User: How does an antibody grip a patch where acidic and basic side chains sit close together, with little hydrophobic surface between them? The site is on the large ribosomal subunit protein bL25 (rplY) from Marinomonas sp., and the binder is an antibody Fv.

Target: MSLSINAVARTQEGKGASRRLRNEGLVPAVIYGGETAPVSISFKDNELLKAVGTPGFLTGLVEVTVEGKTEQVLVKALQRHPSTGAVMHMDLQRAQADKAITTRVPLSFINAAQSEGVSKQGGRLTVESKLAEVRCLPANLPEVLTVDVIKGQLDQIFHLSDVILPEGVELVSLLKGEDHDQPIARIGKSKR

Starting design: VH: QVQLVQSGAEVKKPGASVKLSCKASGYTFTKYKINWVRQAPGKGLEWIARINPNSGNTYYNEKFKGRATLTADKSTSTAYMQLSSLRSEDTAVYFCARDTWTYEYSGFPEYFDYWGQGTTVTVSS VL: DIVMTQSPSSLSASVGDRVTITCKASHDISNEVAWYQQKPGKAPKALIYAASSLQSGVPDRFTGSGSGTDFTLTISSLQPEDFADYFCQQSYEIPGTFGGGTKVEIK

Modelled complex:
Amino acid sequence: MSLSINAVARTQEGKGASRRLRNEGLVPAVIYGGETAPVSISFKDNELLKAVGTPGFLTGLVEVTVEGKTEQVLVKALQRHPSTGAVMHMDLQRAQADKAITTRVPLSFINAAQSEGVSKQGGRLTVESKLAEVRCLPANLPEVLTVDVIKGQLDQIFHLSDVILPEGVELVSLLKGEDHDQPIARIGKSKR
Amino acid sequence: QVQLVQSGAEVKKPGASVKLSCKASGYTFTKYKINWVRQAPGKGLEWIARINPNSGNTYYNEKFKGRATLTADKSTSTAYMQLSSLRSEDTAVYFCARDTWTYEYSGFPEYFDYWGQGTTVTVSS
Amino acid sequence: DIVMTQSPSSLSASVGDRVTITCKASHDISNEVAWYQQKPGKAPKALIYAASSLQSGVPDRFTGSGSGTDFTLTISSLQPEDFADYFCQQSYEIPGTFGGGTKVEIK
């Protein structure tokens, strides 16, 4: 799935140039990676605000058009103004169809309410990780990874190995050995 | 203070085995993994293997699989590496190093924050 | 195995110079790079982890940058005690491989 946004190339960089762009309603960004040199760009603030509010923009593939040429990218970093929340800068990584990418994908925990741990044993699901880092080809990038906790019991701990993985998708932590099968959620007893 | 103290220098003949030790102090031994790295004279660093002292789980660089054996003794907070069928190219300084990854800090890329002083192993005919 | 290609293999610089060392990974490794300093006859010492995070006790003249495949260690103003070998290491997947090293000589 991809979303699209238009950008303009820029040649001025640095803190002073970035401040001037933002004062003119533009948000500076950089596209990097792949076999071509990094490209400095800017987005119109109003268009970027709309795009950032769209589900999947910050976590999925985005098509960026610069002067009539389109590139597929991932949002890798985003800087926001601490008081207003306005986007001040973005880092974008080029996605090449034949090269694996590494990025964070949201975790969705399903069926907790129907589990025995929650429904019959007085437990509550506590989510400890909301994202997981994946490696896959761009075409295989999922919007979300699911953890089905229907069989959860009180005091059960769910780990990265419990994540349902689509074909072609790997969890980066598990590439480091089974010691890195970290907890991501648990069903624990409420203090009540 | 975290400290890893390694055993003394060894001189061995080809075909022999060596067992190196790495005694940890200043932290909870079973909470962190121990890695072994070697450095041949004038060469770079080469990762050999890793042990989780709590579970006993081990992972070996394929180059050393079958010759390297890692163990850990929880009661003495000591990790061991045995390297068998020694060859002259095994002449190197061997380091143990603590791995920073724990469940509490699993959101960070791991690295080796504390190293032993190294043990020189010389294999000569 | 992920190959870490480090350059240059050696360099000479004067006290006060800015020094830059690079590592290139054979695969995208996100930010999972550490940098180590090793003085002659000593064990390596961690400088940078997670590509850009400064290890406690390391002077802030050391900075790391990069993501994906291209990583850089910079010493902003070289000091006499910075004479050493420098190594990068990836921790993205086992085995955690090292770059070939860079020898920094100070005159």
């Amino acid at each position: 799935m991809s979303l699209s946004i238009n950008a303009v190339a820029r040649t001025q960089e640095g803190k002073g140039a970035s401040r001037r762009l933002r004062n003119e309603g533009l948000v500076p960004a950089v596209i990097y990676g792949g076999e071509t040199a990094p490209v400095s760009i800017s987005f119109k603030d109003n268009e970027l605000l709309k795009a950032v509010g769209t589900p999947g923009f910050l976590t999925g593939l985005v098509e960026v058009t610069v002067e009539g040429k389109t590139e597929q990218v991932l949002v890798k970093a985003l800087q926001r103004h601490p008081s207003t929340g306005a986007v001040m800068h973005m880092d974008l990584q080029r996605a090449q169809a034949d090269k694996a990418i590494t990025t964070r994908v949201p975790l969705s925990f399903i069926n907790a309410a129907q589990s025995e741990g929650v429904s019959k044993q007085g437990g509550r699901l506590t989510v400890e990780s909301k994202l997981a880092e994946v490696r896959c080809l761009p075409a295989n990038l999922p919007e979300v990874l699911t953890v089905d906790v229907i069989k959860g019991q009180l005091d059960q701990i769910f780990h990265l190995s419990d994540v349902i993985l689509p074909e072609g998708v790997e969890l980066v932590s598990l590439l480091k050995g089974e010691d890195h099968d970290q907890p991501i959620a648990r069903i624990g007893k409420s203090k009540r | 203070q975290v400290q890893l103290v390694q055993s003394g220098a060894e001189v061995k003949k080809p075909g022999a085995s060596v067992k190196l030790s790495c005694k940890a102090s200043g932290y909870t031994f079973t909470k962190y993994k121990i890695n072994w790295v070697r450095q041949a004279p004038g060469k770079g660093l080469e990762w050999i293997a890793r042990i989780n002292p709590n579970s006993g789980n081990t992972y070996y660089n394929e180059k050393f699989k079958g010759r390297a054996t890692l163990t850990a003794d929880k009661s003495t907070s000591t990790a061991y590496m045995q390297l068998s069928s020694l060859r002259s190219e095994d002449t190197a300084v061997y380091f143990c190093a603590r791995d920073t990854w724990t469940y509490e800090y699993s959101g960070f890329p791991e690295y080796f924050d504390y190293w032993g002083q190294g043990t020189t192993v010389t294999v000569s005919s | 195995d992920i190959v870490m290609t480090q350059s240059p293999s050696s360099l000479s610089a004067s006290v006060g110079d800015r020094v830059t060392i690079t590592c290139k990974a054979s695969h995208d490794i996100s930010n999972e790079v550490a940098w180590y300093q090793q003085k002659p006859g000593k064990a390596p010492k961690a400088l940078i982890y997670a590509a850009s995070s400064l290890q406690s006790g390391v002077p802030d003249r050391f900075t790391g940058s990069g993501s994906g495949t291209d990583f850089t260690l910079t010493i902003s103003s070289l000091q006499p005690e910075d004479f050493a070998d420098y190594f990068c290491q990836q921790s993205y997947e086992i085995p955690g491989t090292f770059g070939g090293g860079t020898k920094v000589e100070i005159k």

Expert: It has to offer those polar groups partners to replace the water they give up. Every structure here is predicted, and every outcome comes from comparing computed interfaces, not from measurement. H: and L: mark the binder's heavy and light chains, target residues have no prefix, and numbering runs sequentially along each chain.

In the starting model, the light chain meets strand residues Q93, T102, E133 and R135 and helix residues V172, L175 and K176. The heavy chain mainly follows the loop from G177 to P183.

User: Does predicted binding rise after L:H27Q?

Expert: Yes, it is predicted to rise. The histidine in CDR-L1 has no steady contact with the target, whereas glutamine hydrogen-bonds to R135. Its flexible amide plausibly presents an acceptor to the arginine more easily than the ring does. This design becomes the running best, and L:H27Q is carried forward.

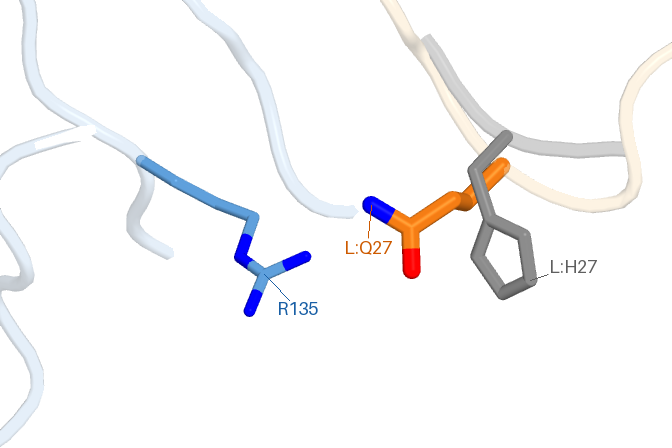
Close-up of L:H27Q with target R135, showing the old side chain in gray, the new one in orange and the target residue in blue. In every panel, a dashed line is a polar contact in that particular model; only those that persist from model to model count as bonds in the text.

User: Would the H:K33F design bind better or worse than the running best?

Expert: Neither; the prediction is about the same. In the running best, this CDR-H1 lysine only grazes D179 and H180, while phenylalanine rests against both. H:N52 gains a hydrogen bond to D179, and H:Y103 to H159, but H:Y59 loses its bond to the E178 backbone and H:Y103 comes off Q182. These shifts may cancel out. The substitution is not kept.

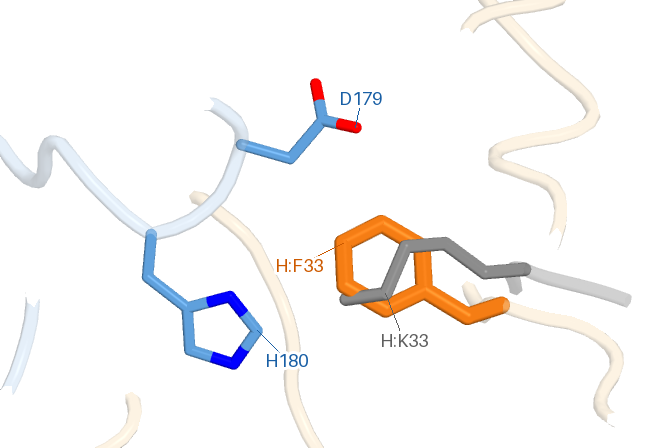
Close-up of H:K33F with target D179 and H180.

User: What's the likely effect of H:K33N?

Expert: A large loss in predicted binding. Lysine at least brushes D179 and H180, but with asparagine the antibody cannot be placed reliably on the target, so there are no new contacts to interpret. A short polar side chain may leave this space underfilled. The lysine stays.

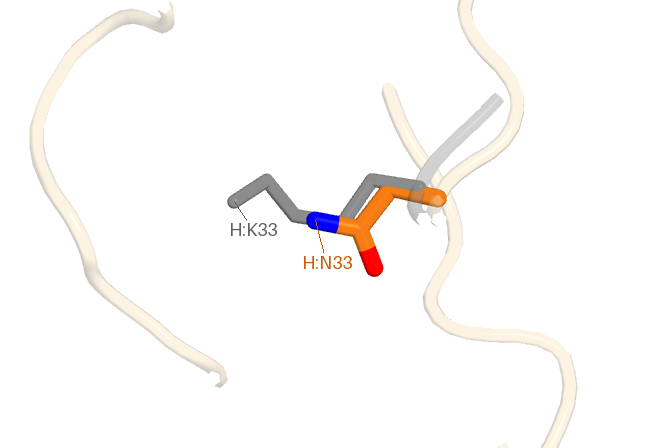
Close-up of H:K33N, with the previous binder laid onto the new pose.

User: Is the L:E32N design a stronger or weaker binder than the running best?

Expert: Slightly weaker, by prediction. This CDR-L1 glutamate forms a salt bridge with K176 but also lies near the negative E133. Asparagine removes that repulsion and replaces the bridge with a hydrogen bond. The backbones of L:S91 and L:Y92 lose their bonds to K176, and H180 trades its bond with H:E110 for one with H:W101. A looser hold around K176 may outweigh the relief, and the substitution is dropped.

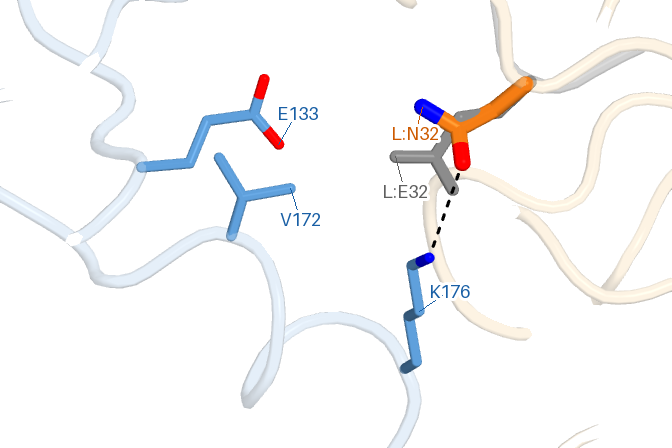
Close-up of L:E32N with target E133, V172 and K176.

User: If we swap in H:R50I, does the binder hold the target any differently?

Expert: Yes, it is predicted to hold far less well. The CDR-H2 arginine hydrogen-bonds to the K176 backbone, and the isoleucine design yields no trustworthy binding arrangement. Isoleucine's side chain cannot make that bond, and its branched shape may also fit poorly. Arginine is retained.

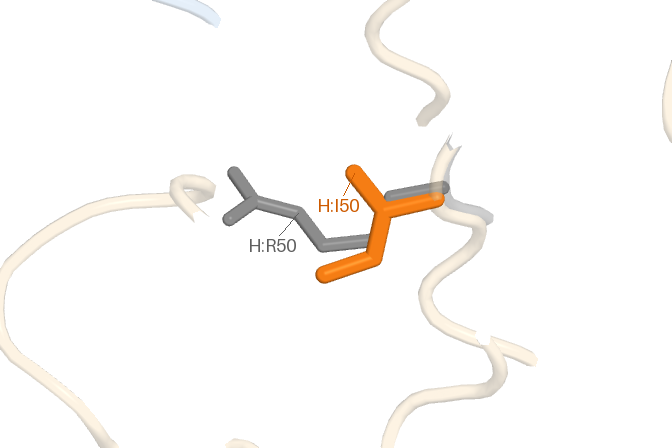
Close-up of H:R50I, with the previous binder laid onto the new pose.

User: Determine whether binding rises after H:K33Y.

Expert: Yes, modelled binding rises. Where lysine skims the loop, tyrosine lies against D179 and hydrogen-bonds to it. H:Y59 shifts from G177 and E178 to D179, and H:S106 settles against Q182. Since phenylalanine only matches lysine and asparagine fares far worse, the benefit probably comes from combining a ring's reach with a polar tip. H:K33Y joins L:H27Q in the running best.

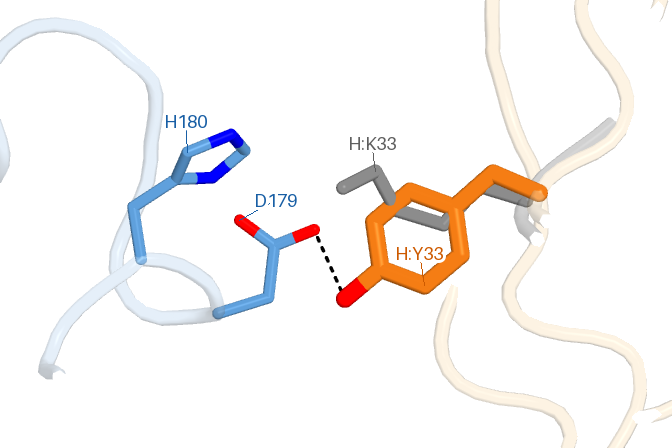
Close-up of H:K33Y with target D179 and H180.

User: Would L:G96R bind better or worse than that design?

Expert: Neither; it is expected to bind about equally. Neither glycine nor arginine at this CDR-L3 position keeps a steady contact with the target. Elsewhere, D179 gains hydrogen bonds from H:N52 and H:N57 but loses a salt bridge with H:R50 and its contact with H:Y59. The added charge seems to find no partner on the target, and the running best is unchanged.

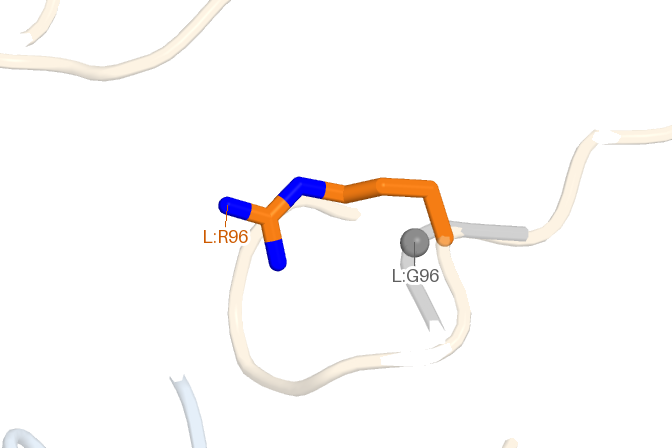
Close-up of L:G96R, with no target residue near enough to be drawn.

User: What is H:G107T likely to do?

Expert: It brings a large predicted loss in binding. The CDR-H3 glycine makes only glancing contact with Q182, and with threonine the complex has no dependable pose. So light a contact does not explain the loss. The loop may need a backbone shape or a tight clearance that glycine allows. Glycine stays.

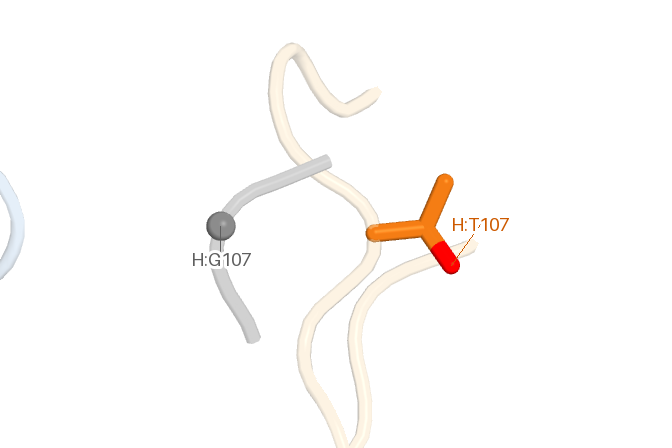
Close-up of H:G107T, with the previous binder laid onto the new pose.

User: Is the L:G96W design stronger or weaker than the running best?

Expert: Stronger, in the prediction. Glycine offers no lasting contact, whereas tryptophan presses against K176, although H:Y59 loses its contact with D179. Lysine has a long hydrocarbon stem beneath its charge, and a broad ring may cover it in a way the flexible, positive arginine does not. L:G96W is carried forward with L:H27Q and H:K33Y.

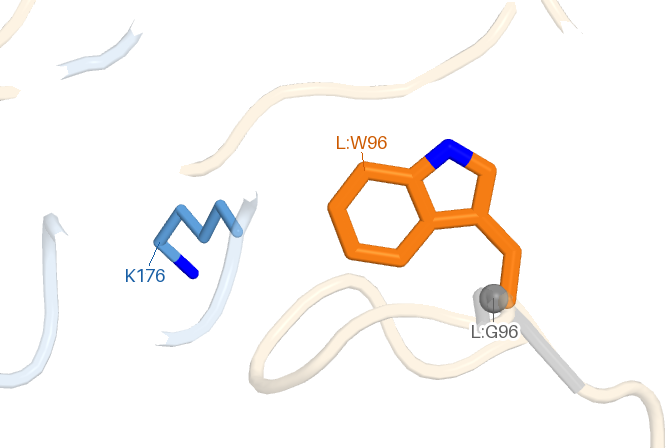
Close-up of L:G96W with target K176.

User: If we swap in H:Y105P/L:I94T, does the hold change?

Expert: Not really; the computed hold is much as before. In CDR-H3, proline touches E128 and P183, where tyrosine has no steady partner. In CDR-L3, threonine keeps isoleucine's backbone bond with L175 and its contact with K176, and adds a side-chain bond to the L175 backbone. H:Y103 gains bonds to H159 and the D181 backbone, but H:S106 lets go of Q182. The effects of the two substitutions cannot be separated, and neither is kept.

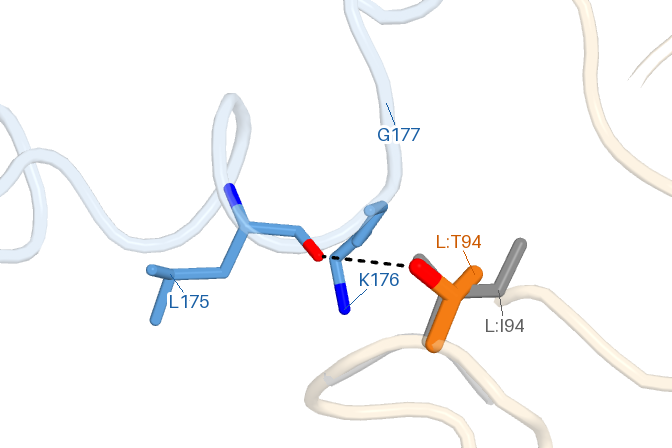
Close-up of L:I94T with target L175, K176 and G177.

User: Does binding rise after L:E32Q?

Expert: No, predicted binding stays flat. Glutamine gives up the salt bridge but hydrogen-bonds to K176 and to E133, turning a like-charged neighbour into a partner. Its extra length may let it span a gap that asparagine cannot. The trade appears even, and glutamate remains.

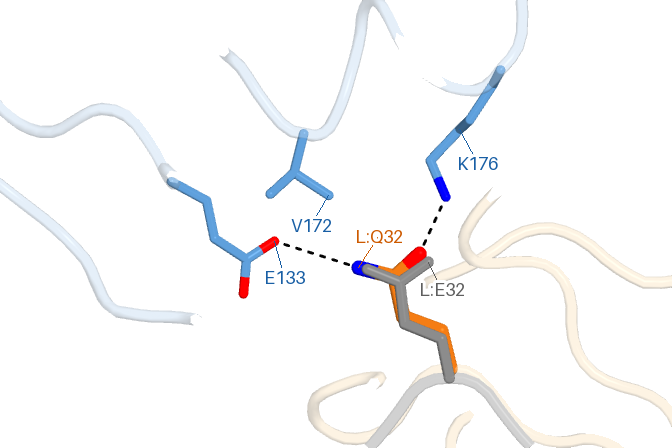
Close-up of L:E32Q with target E133, V172 and K176.

User: Would L:E32Y bind better or worse than the running best?

Expert: Neither; it is modelled as about on par. In place of the salt bridge, tyrosine hydrogen-bonds to E133 and lies across E133, V172 and K176. The L:S91 and L:Y92 backbone bonds to K176 disappear, as with asparagine, but here the wider contact may compensate. The substitution is not adopted.

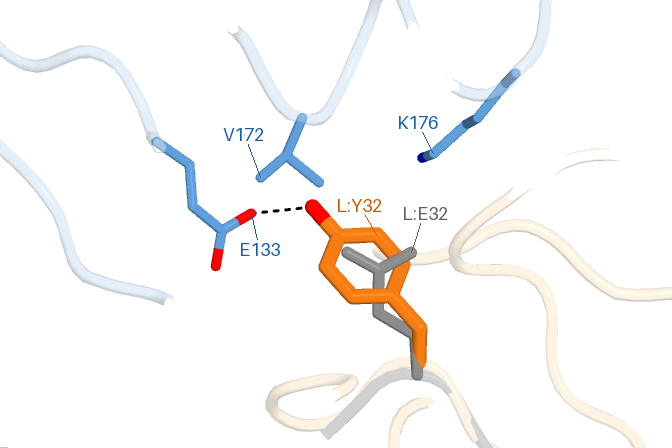
Close-up of L:E32Y with target E133, V172 and K176.

User: What's the likely effect of H:R50Y?

Expert: No real change in predicted binding. Tyrosine preserves arginine's hydrogen bond to the K176 backbone, and also touches and hydrogen-bonds to H180. This suggests that a donor with enough reach matters more here than a positive charge. The running best keeps arginine.

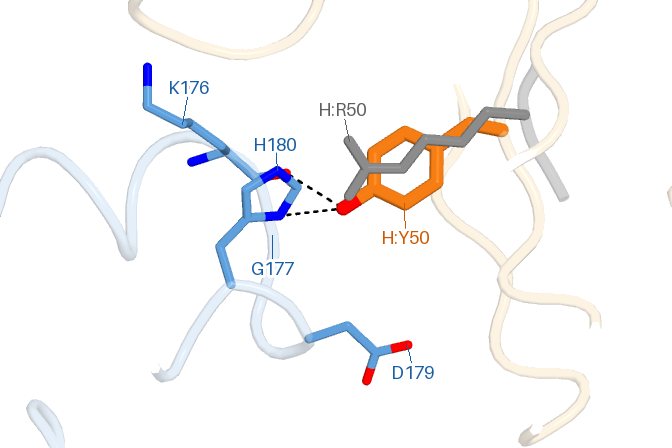
Close-up of H:R50Y with target K176, G177, D179 and H180.

User: Is the H:R50S design a stronger or weaker binder?

Expert: Probably weaker, though the prediction leaves some doubt. Serine loses the bond to the K176 backbone and has no steady target contact, while H:N57 and H:Y59 pick up contacts around E178 and D179. Its hydroxyl seems to fall short of where tyrosine's reaches. Isoleucine's clearer loss hints that shape matters as well as the missing bond. Arginine stays.

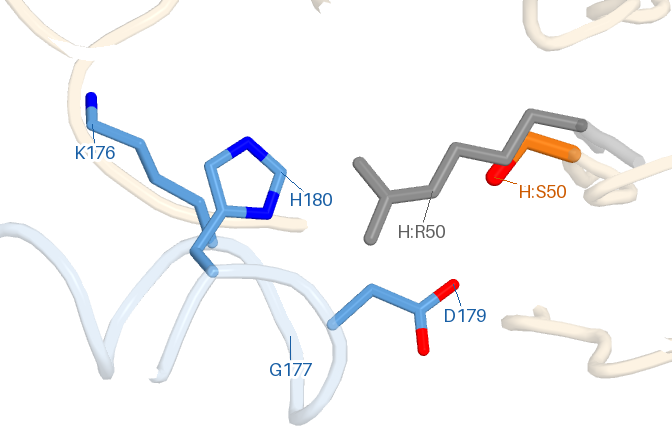
Close-up of H:R50S with target K176, G177, D179 and H180.

User: Which design ranks best overall?

Expert: The one carrying H:K33Y/L:H27Q/L:G96W. It is predicted to bind far better than the start, with moderate confidence in its modelled interface.

Final design: VH: QVQLVQSGAEVKKPGASVKLSCKASGYTFTKYYINWVRQAPGKGLEWIARINPNSGNTYYNEKFKGRATLTADKSTSTAYMQLSSLRSEDTAVYFCARDTWTYEYSGFPEYFDYWGQGTTVTVSS VL: DIVMTQSPSSLSASVGDRVTITCKASQDISNEVAWYQQKPGKAPKALIYAASSLQSGVPDRFTGSGSGTDFTLTISSLQPEDFADYFCQQSYEIPWTFGGGTKVEIK

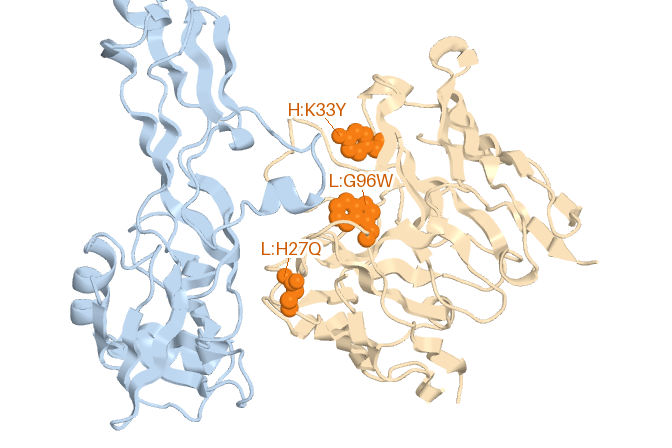
The whole final complex, with the target in pale blue, the binder in pale orange and the side chains that differ from the start as orange spheres.

User: What does this target want from a binder?

Expert: The predictions favor surrounding K176. L:E32 pairs with its charge, L:W96 lies against it, the L:S91 and L:Y92 backbones hydrogen-bond to it, and a long donor at H:50, arginine or tyrosine, reaches its backbone. Glutamine or tyrosine serves about as well as glutamate at L:32.

Along the strands, they favor glutamine at L:27 as an acceptor for R135, alongside the salt bridge from L:E93. L:Y92 spans T102, R135, V172 and L175, though neither it nor L:E93 is varied here. At the loop, they favor tyrosine at H:33, which meets D179 when introduced but rests on H180 in the final model, so its exact partner is uncertain. H:W101, H:Y103, H:S106 and H:E110 cover H180, Q182 and P183.

They disfavor asparagine at H:33, isoleucine and probably serine at H:50, threonine in place of H:G107 and, mildly, asparagine at L:32. Extra contacts alone are a poor guide, since several designs add them with no predicted gain in binding.